The target was TusB, a sulfurtransferase complex subunit from Halobacteria: MLYLIDEPMADIGLRTAAGDPEAVVVLLQDGVYLTPEIDADLYAVEKDVAVRGVDLPTEIESVSYDAVVELIVENEVKNFA

The starting binder was a nanobody (VHH): QVQLQESGGGLVQAGGSLRLSCAASGSISDFLFAGWYRQAPGKQRELVAVIFSDKTKYADSVKGRFTISRDNAKNTVYLQMDSLRPEDTAVYYCNALLYDDYEGPYWGQGTQVTVSS

The site combined a helical face of TusB with its C-terminal strand and tail. Binder F33 (CDR1), L47 (framework) and V50, F52, S53 and K55 (CDR2) covered target Y65, V68, V69, I72 and V73, while binder D54 and K57 formed salt bridges with target K47 and E70, respectively. CDR3 followed the C-terminal segment, making backbone hydrogen bonds to target N79 and A81.

All structures and binding outcomes described here were computed, and none came from an assay. Numbering is sequential along each chain and does not follow an antibody scheme, and residues belong to the binder unless assigned to the target. Each candidate was made from, and compared with, the best design up to that point, called the working design.

The first candidate carried L32V and Y102I, and its modelled binding dropped. Position 32 remained at the fringe of the interface, and I102 lay against target M9 and F80 as the tyrosine had. Elsewhere, L97 shifted from target V77 to N79, F33 reached target L4, and K57 reached target V69. An aromatic ring may suit position 102 better, although neither mutation was tested alone.

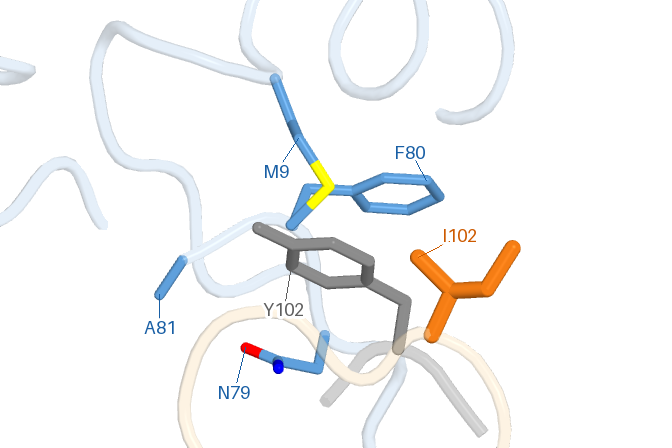
Y102I beside target M9, N79, F80 and A81, with the old side chain in gray, the new one in orange and target residues in blue. Each close-up shows one of several predicted models, with close polar atoms joined by dashes; the text goes by what most predictions agree on, which may be fewer bonds.

K57V with P105T was predicted to reduce affinity sharply. K57 had paired with target E70, whereas P105 had only grazed target V77. The candidate could not be placed reliably on TusB, so the loss of the charge pair was a plausible cause but could not be confirmed.

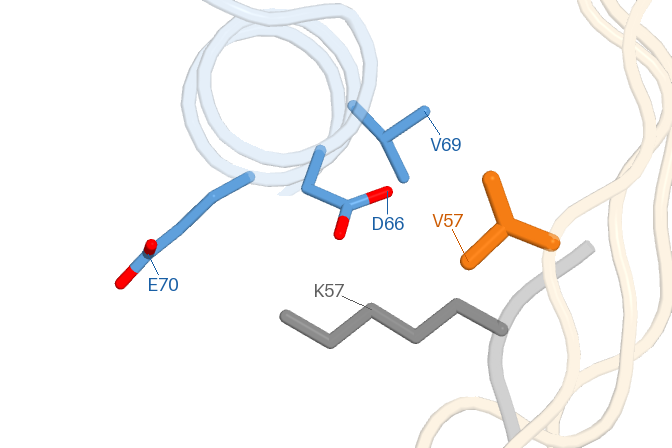
K57V near target D66, V69 and E70.

For K55R with Y102F, computed binding was about on par with that of the working design, which was retained. R55 still rested on target Y65, and F102 on target M9 and F80. Both mutations were conservative, and the result suggested that the hydroxyl of Y102 contributed little.

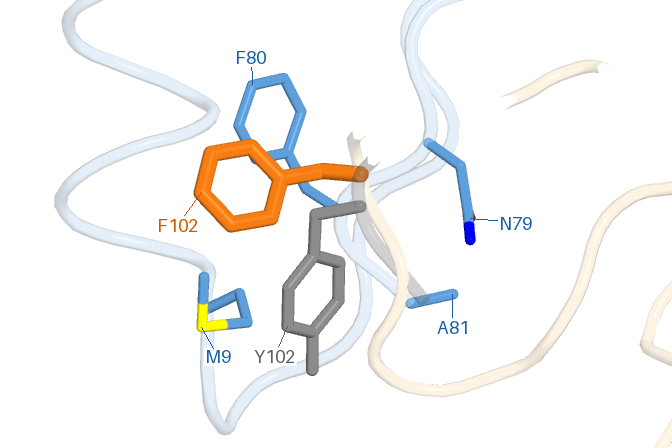
Y102F beside target M9, N79, F80 and A81.

Combining V50L with Y102F made predicted binding weaker. Both positions kept their partners, target V69 for L50 and target M9 and F80 for F102, while K57 gained target V69 and L97 moved from target V77 to N79. Because Y102F had been tolerated alongside K55R, the extra bulk at position 50 was the likelier cause.

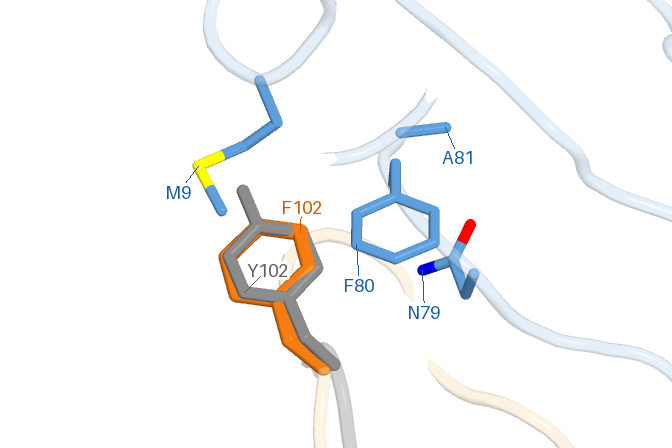
Y102F, here paired with V50L, near target M9 and F80.

With F33I and D54P, the candidate was expected to bind far more weakly than the working design. The mutations removed a ring lying on target I72 and a carboxylate paired with target K47, and proline may also have strained CDR2. No dependable bound structure emerged to distinguish these effects.

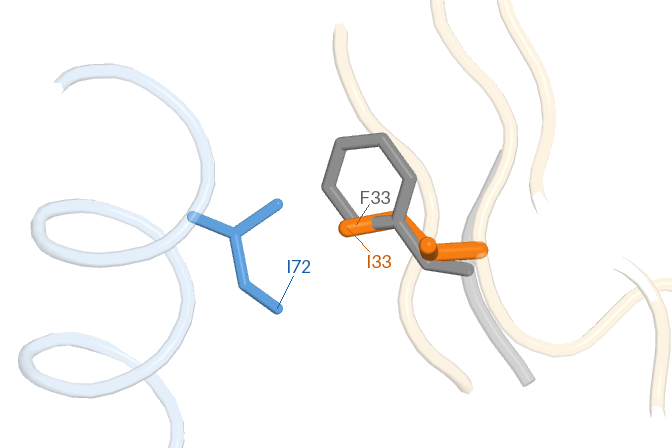
F33I next to target I72.

For F33I with F52Y, modelled binding strength was much lower. F52 had sat among target Y65, V68, V69 and I72, a largely nonpolar patch where a hydroxyl could be costly to bury. The binding mode was unresolved, however, and F33I, shared with the preceding candidate, could equally have been responsible.

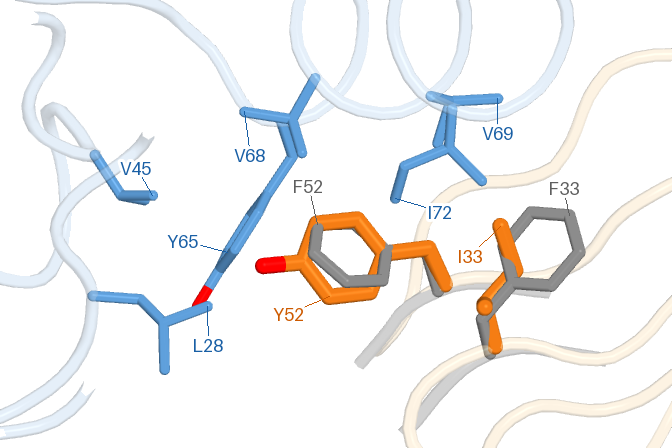
F52Y and F33I among target L28, V45, Y65, V68, V69 and I72.

When D54S and D101T were tried, binding fell steeply in the model. Serine could not reproduce the salt bridge from D54 to target K47. D101 had made a backbone hydrogen bond to target N79, but the new complex was too uncertain to show whether that bond survived.

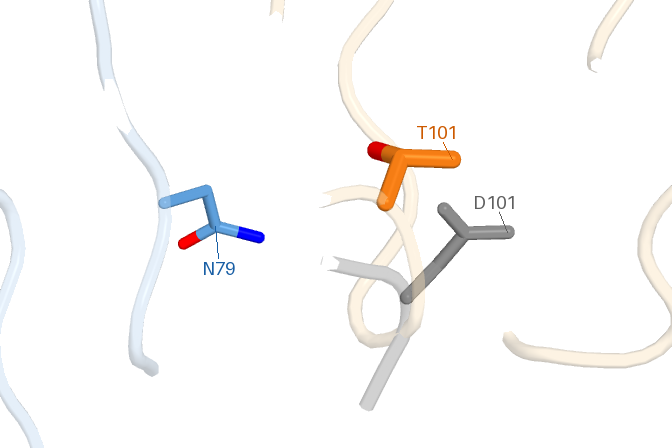
D101T next to target N79.

The pair F33L and D100Y was computed to be affinity-reducing. L33 still met target I72, and Y100 kept the main-chain hydrogen bond with target A81. K57 and L97 even added contacts with target V69 and N79, respectively, so the contacts did not account for the decline.

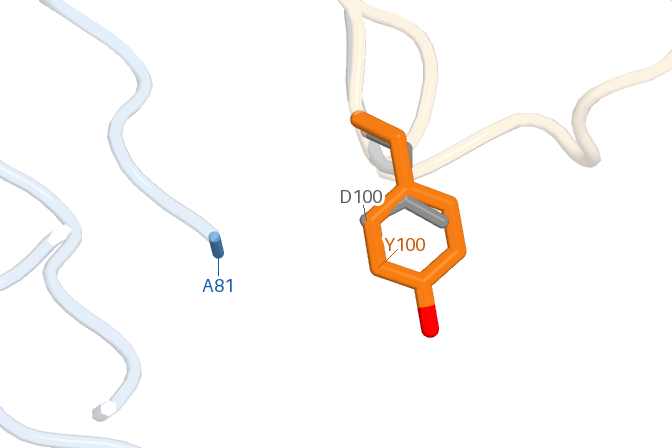
D100Y next to target A81.

The candidate bearing L97Y and D101S had weaker predicted binding than the working design. Y97 stayed against target V77, and S101 preserved the backbone hydrogen bond to target N79. These unchanged contacts left the loss unexplained, and the starting sequence remained the working design.

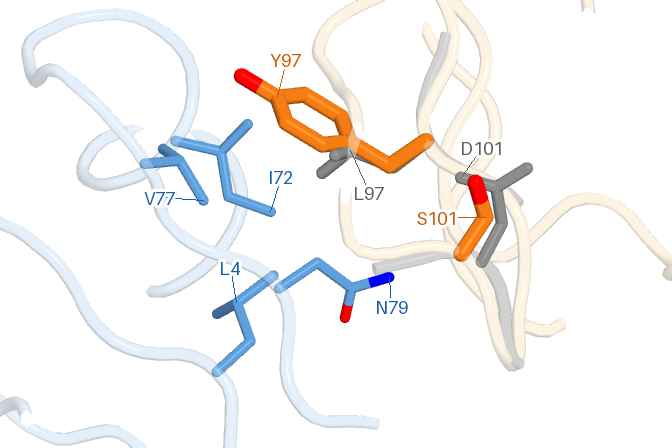
L97Y and D101S near target L4, I72, V77 and N79.

D54E and K55Y together made modelled binding stronger. Whereas K55 had touched only target Y65, Y55 spread over target Y65, D66 and V69 and hydrogen-bonded to that aspartate. K57 gained a salt bridge with target D66 as well. E54 lost the pairing with target K47 and had no stable partner, which suggested that broader coverage of the helix outweighed that loss. Both mutations were carried forward.

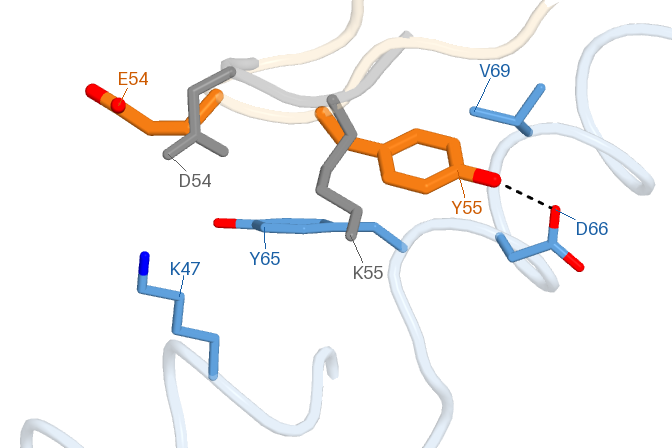
K55Y and D54E near target K47, Y65, D66 and V69.

With L97I and P105F added, the candidate was predicted to bind more tightly, and it became the working design. I97 contacted target N79 in addition to V77, and F105 lay across target I72 and V77, where proline had scarcely reached the valine. The pair appeared to fill out the nonpolar surface between helix and strand. Elsewhere, F33 gained target V73, while E54 formed a salt bridge with target K47 and settled against target Y65.

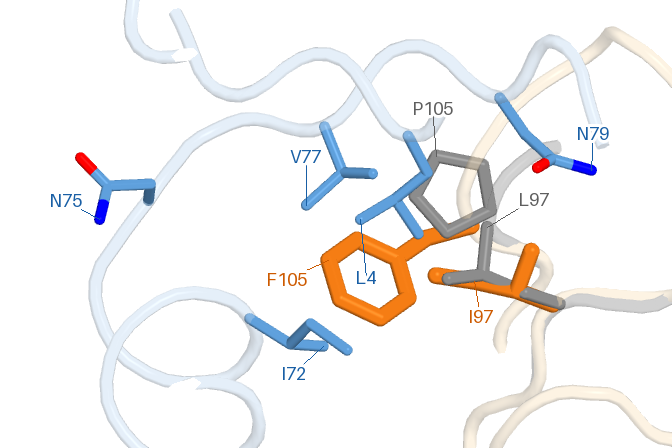
L97I and P105F among target L4, I72, N75, V77 and N79.

E54R and G104T were tried next, and computed binding dropped substantially. R54 held neither of the glutamate's contacts with target K47 and Y65, as might be expected of a positive charge placed near a lysine. T104, like the glycine, was marginal to the interface, although it could have altered the shape of CDR3.

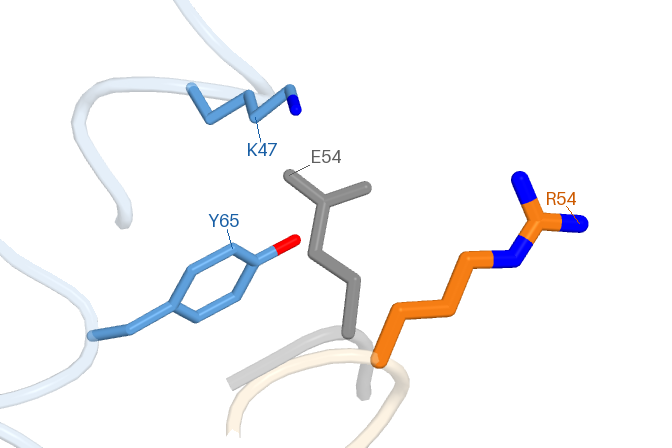
E54R near target K47 and Y65.

Y55K with Y99L was modelled as strongly affinity-reducing. The restored lysine kept only target Y65, giving up target D66 and V69, and K57 no longer paired with target D66. E54 also left target Y65. In CDR3, Y99 had hydrogen-bonded to target Q29, whereas L99 merely brushed target A81. Losses in both loops probably contributed.

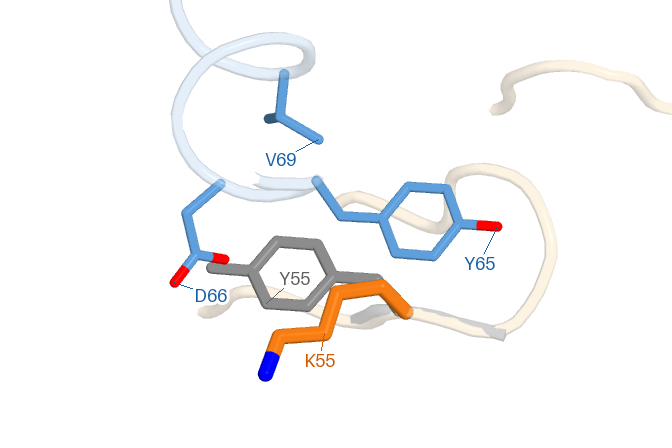
Y55K near target Y65, D66 and V69.

For L32F with V50S, predicted binding was far weaker than that of the working design. F32 made fuller contact, with target L4, L28 and A81, but the small, polar S50 hardly reached target V69. F52 lost target I72, E54 lost its salt bridge, and F33 exchanged target V73 for V69. The added contact at the edge thus seemed not to compensate for a disturbed core, whichever mutation caused the disturbance.

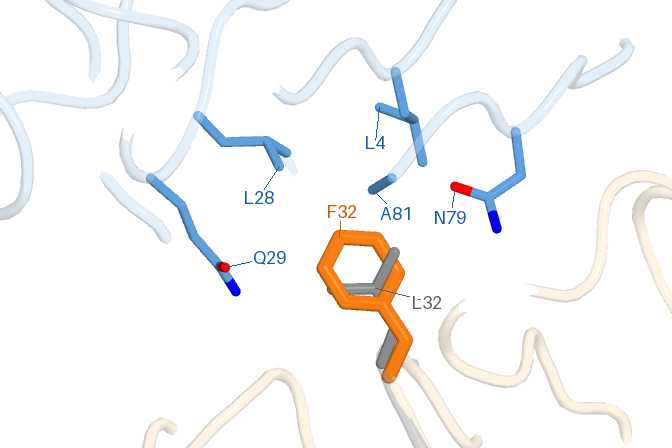
L32F among target L4, L28, Q29, N79 and A81.

S53R and Y99W strengthened computed binding, and both were kept. R53 gave up the serine's hydrogen bond to target Y65 but stayed against that residue and reached target D48 to form a salt bridge. W99 traded the hydrogen bond to target Q29 for broad contact with target L28, Q29 and A81. Either the new charge pair or the larger ring could have supplied the gain.

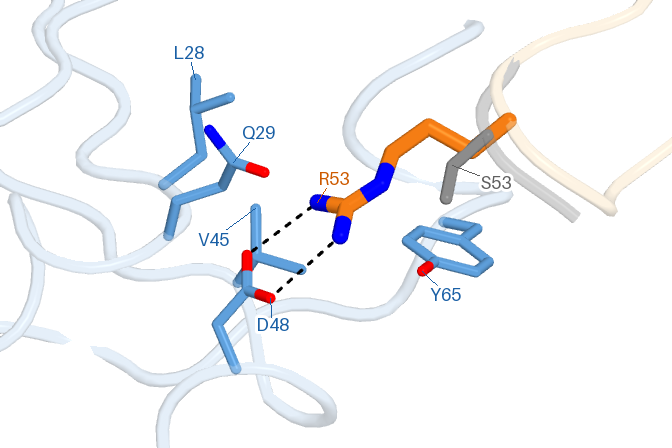
S53R among target L28, Q29, V45, D48 and Y65.

Carrying E54F and D101Y, the next candidate was expected to bind much more weakly. By this stage E54 both paired with target K47 and hydrogen-bonded to target Y65, roles that a phenyl ring could not fill. Without a trustworthy model of the complex, the effect of Y101 on the backbone bond to target N79 remained unknown.

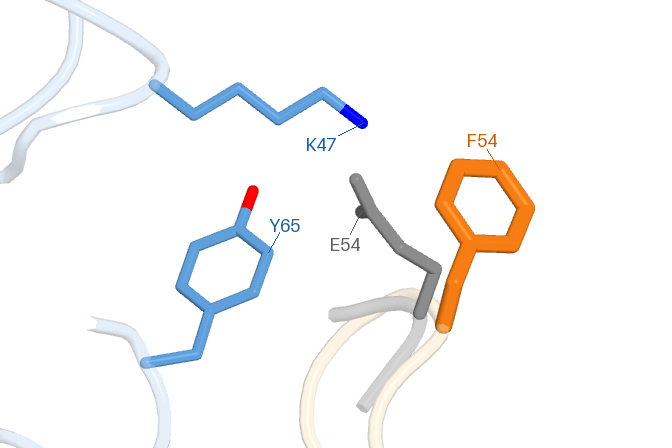
E54F, laid onto the earlier design's pose, near target K47 and Y65.

With F33H and L98Y, binding strength appeared lower in the model. H33 kept target I72 but lost target V73, which L47 contacted instead, and Y98 maintained the backbone hydrogen bond to target N79. The smaller, more polar histidine may have been a poorer match for this aliphatic patch.

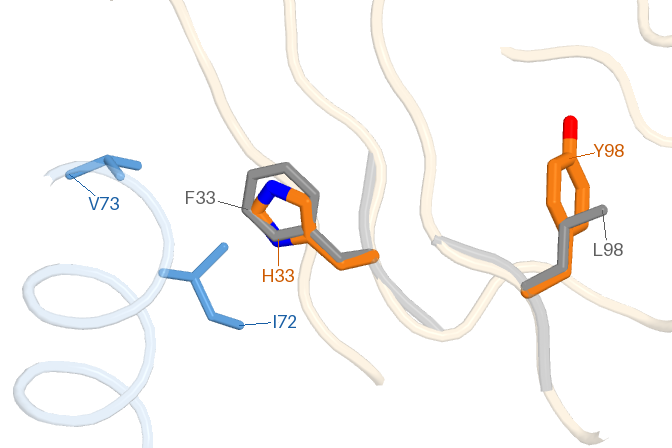
F33H and L98Y, shown with target I72 and V73.

On introduction of E54T and I97L, predicted binding fell markedly, and no bound arrangement could be assigned with confidence. Threonine lacked the charge to pair with target K47, and the return to leucine removed an isoleucine that had spanned target V77 and N79. Their separate contributions could not be resolved.

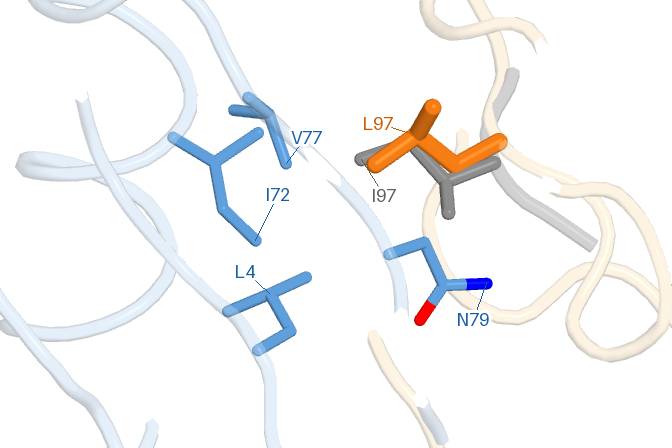
I97L near target L4, I72, V77 and N79.

The best design overall carried S53R, D54E, K55Y, L97I, Y99W and P105F, and was predicted to bind far better than the starting nanobody: QVQLQESGGGLVQAGGSLRLSCAASGSISDFLFAGWYRQAPGKQRELVAVIFREYTKYADSVKGRFTISRDNAKNTVYLQMDSLRPEDTAVYYCNAILWDDYEGFYWGQGTQVTVSS

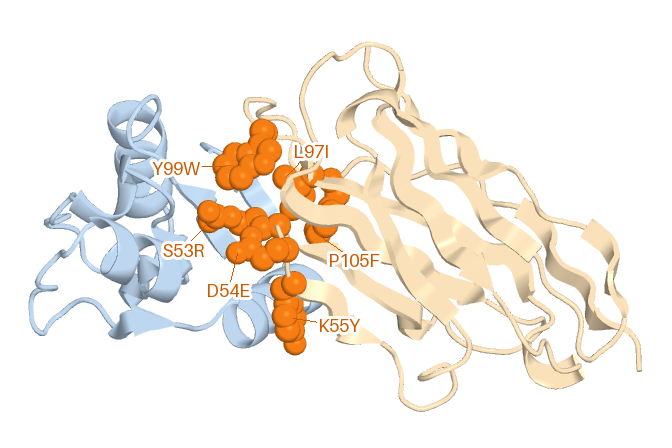
The final complex, with TusB in pale blue, the binder in pale orange and the side chains that differ from the start as orange spheres.

Taken together, the predictions favored a nonpolar core over the target helix, bordered by complementary charges. Because mutations always came in pairs, preferences at single positions remained inferences. The favored core had F33 on target I72 and V73, a compact V50 on target V69, and F52 among target Y65, V68, V69 and I72. Y55 extended it with a ring and a hydrogen bond to target D66. Around it, the favored charges were positive at position 53 for target D48, negative at 54 for target K47, and positive at 57 for target D66 and E70.

Along the target's C-terminal segment, the predictions favored backbone hydrogen bonds from L98, D100 and D101, flanked by large hydrophobic side chains. These were a branched I97 on target V77 and N79, and aromatic rings at 99 for target L28, Q29 and A81, at 102 for target M9 and F80, and at 105 for target I72 and V77. The predictions argued against removing the acid at 54 or the lysine at 57, replacing the rings at 33, 55, 99 or 102 with smaller or non-aromatic side chains, making position 50 bulkier or polar, and adding a hydroxyl at 52. Candidates mutated at 98, 100 or 101 also fared worse, even where their backbone bonds persisted.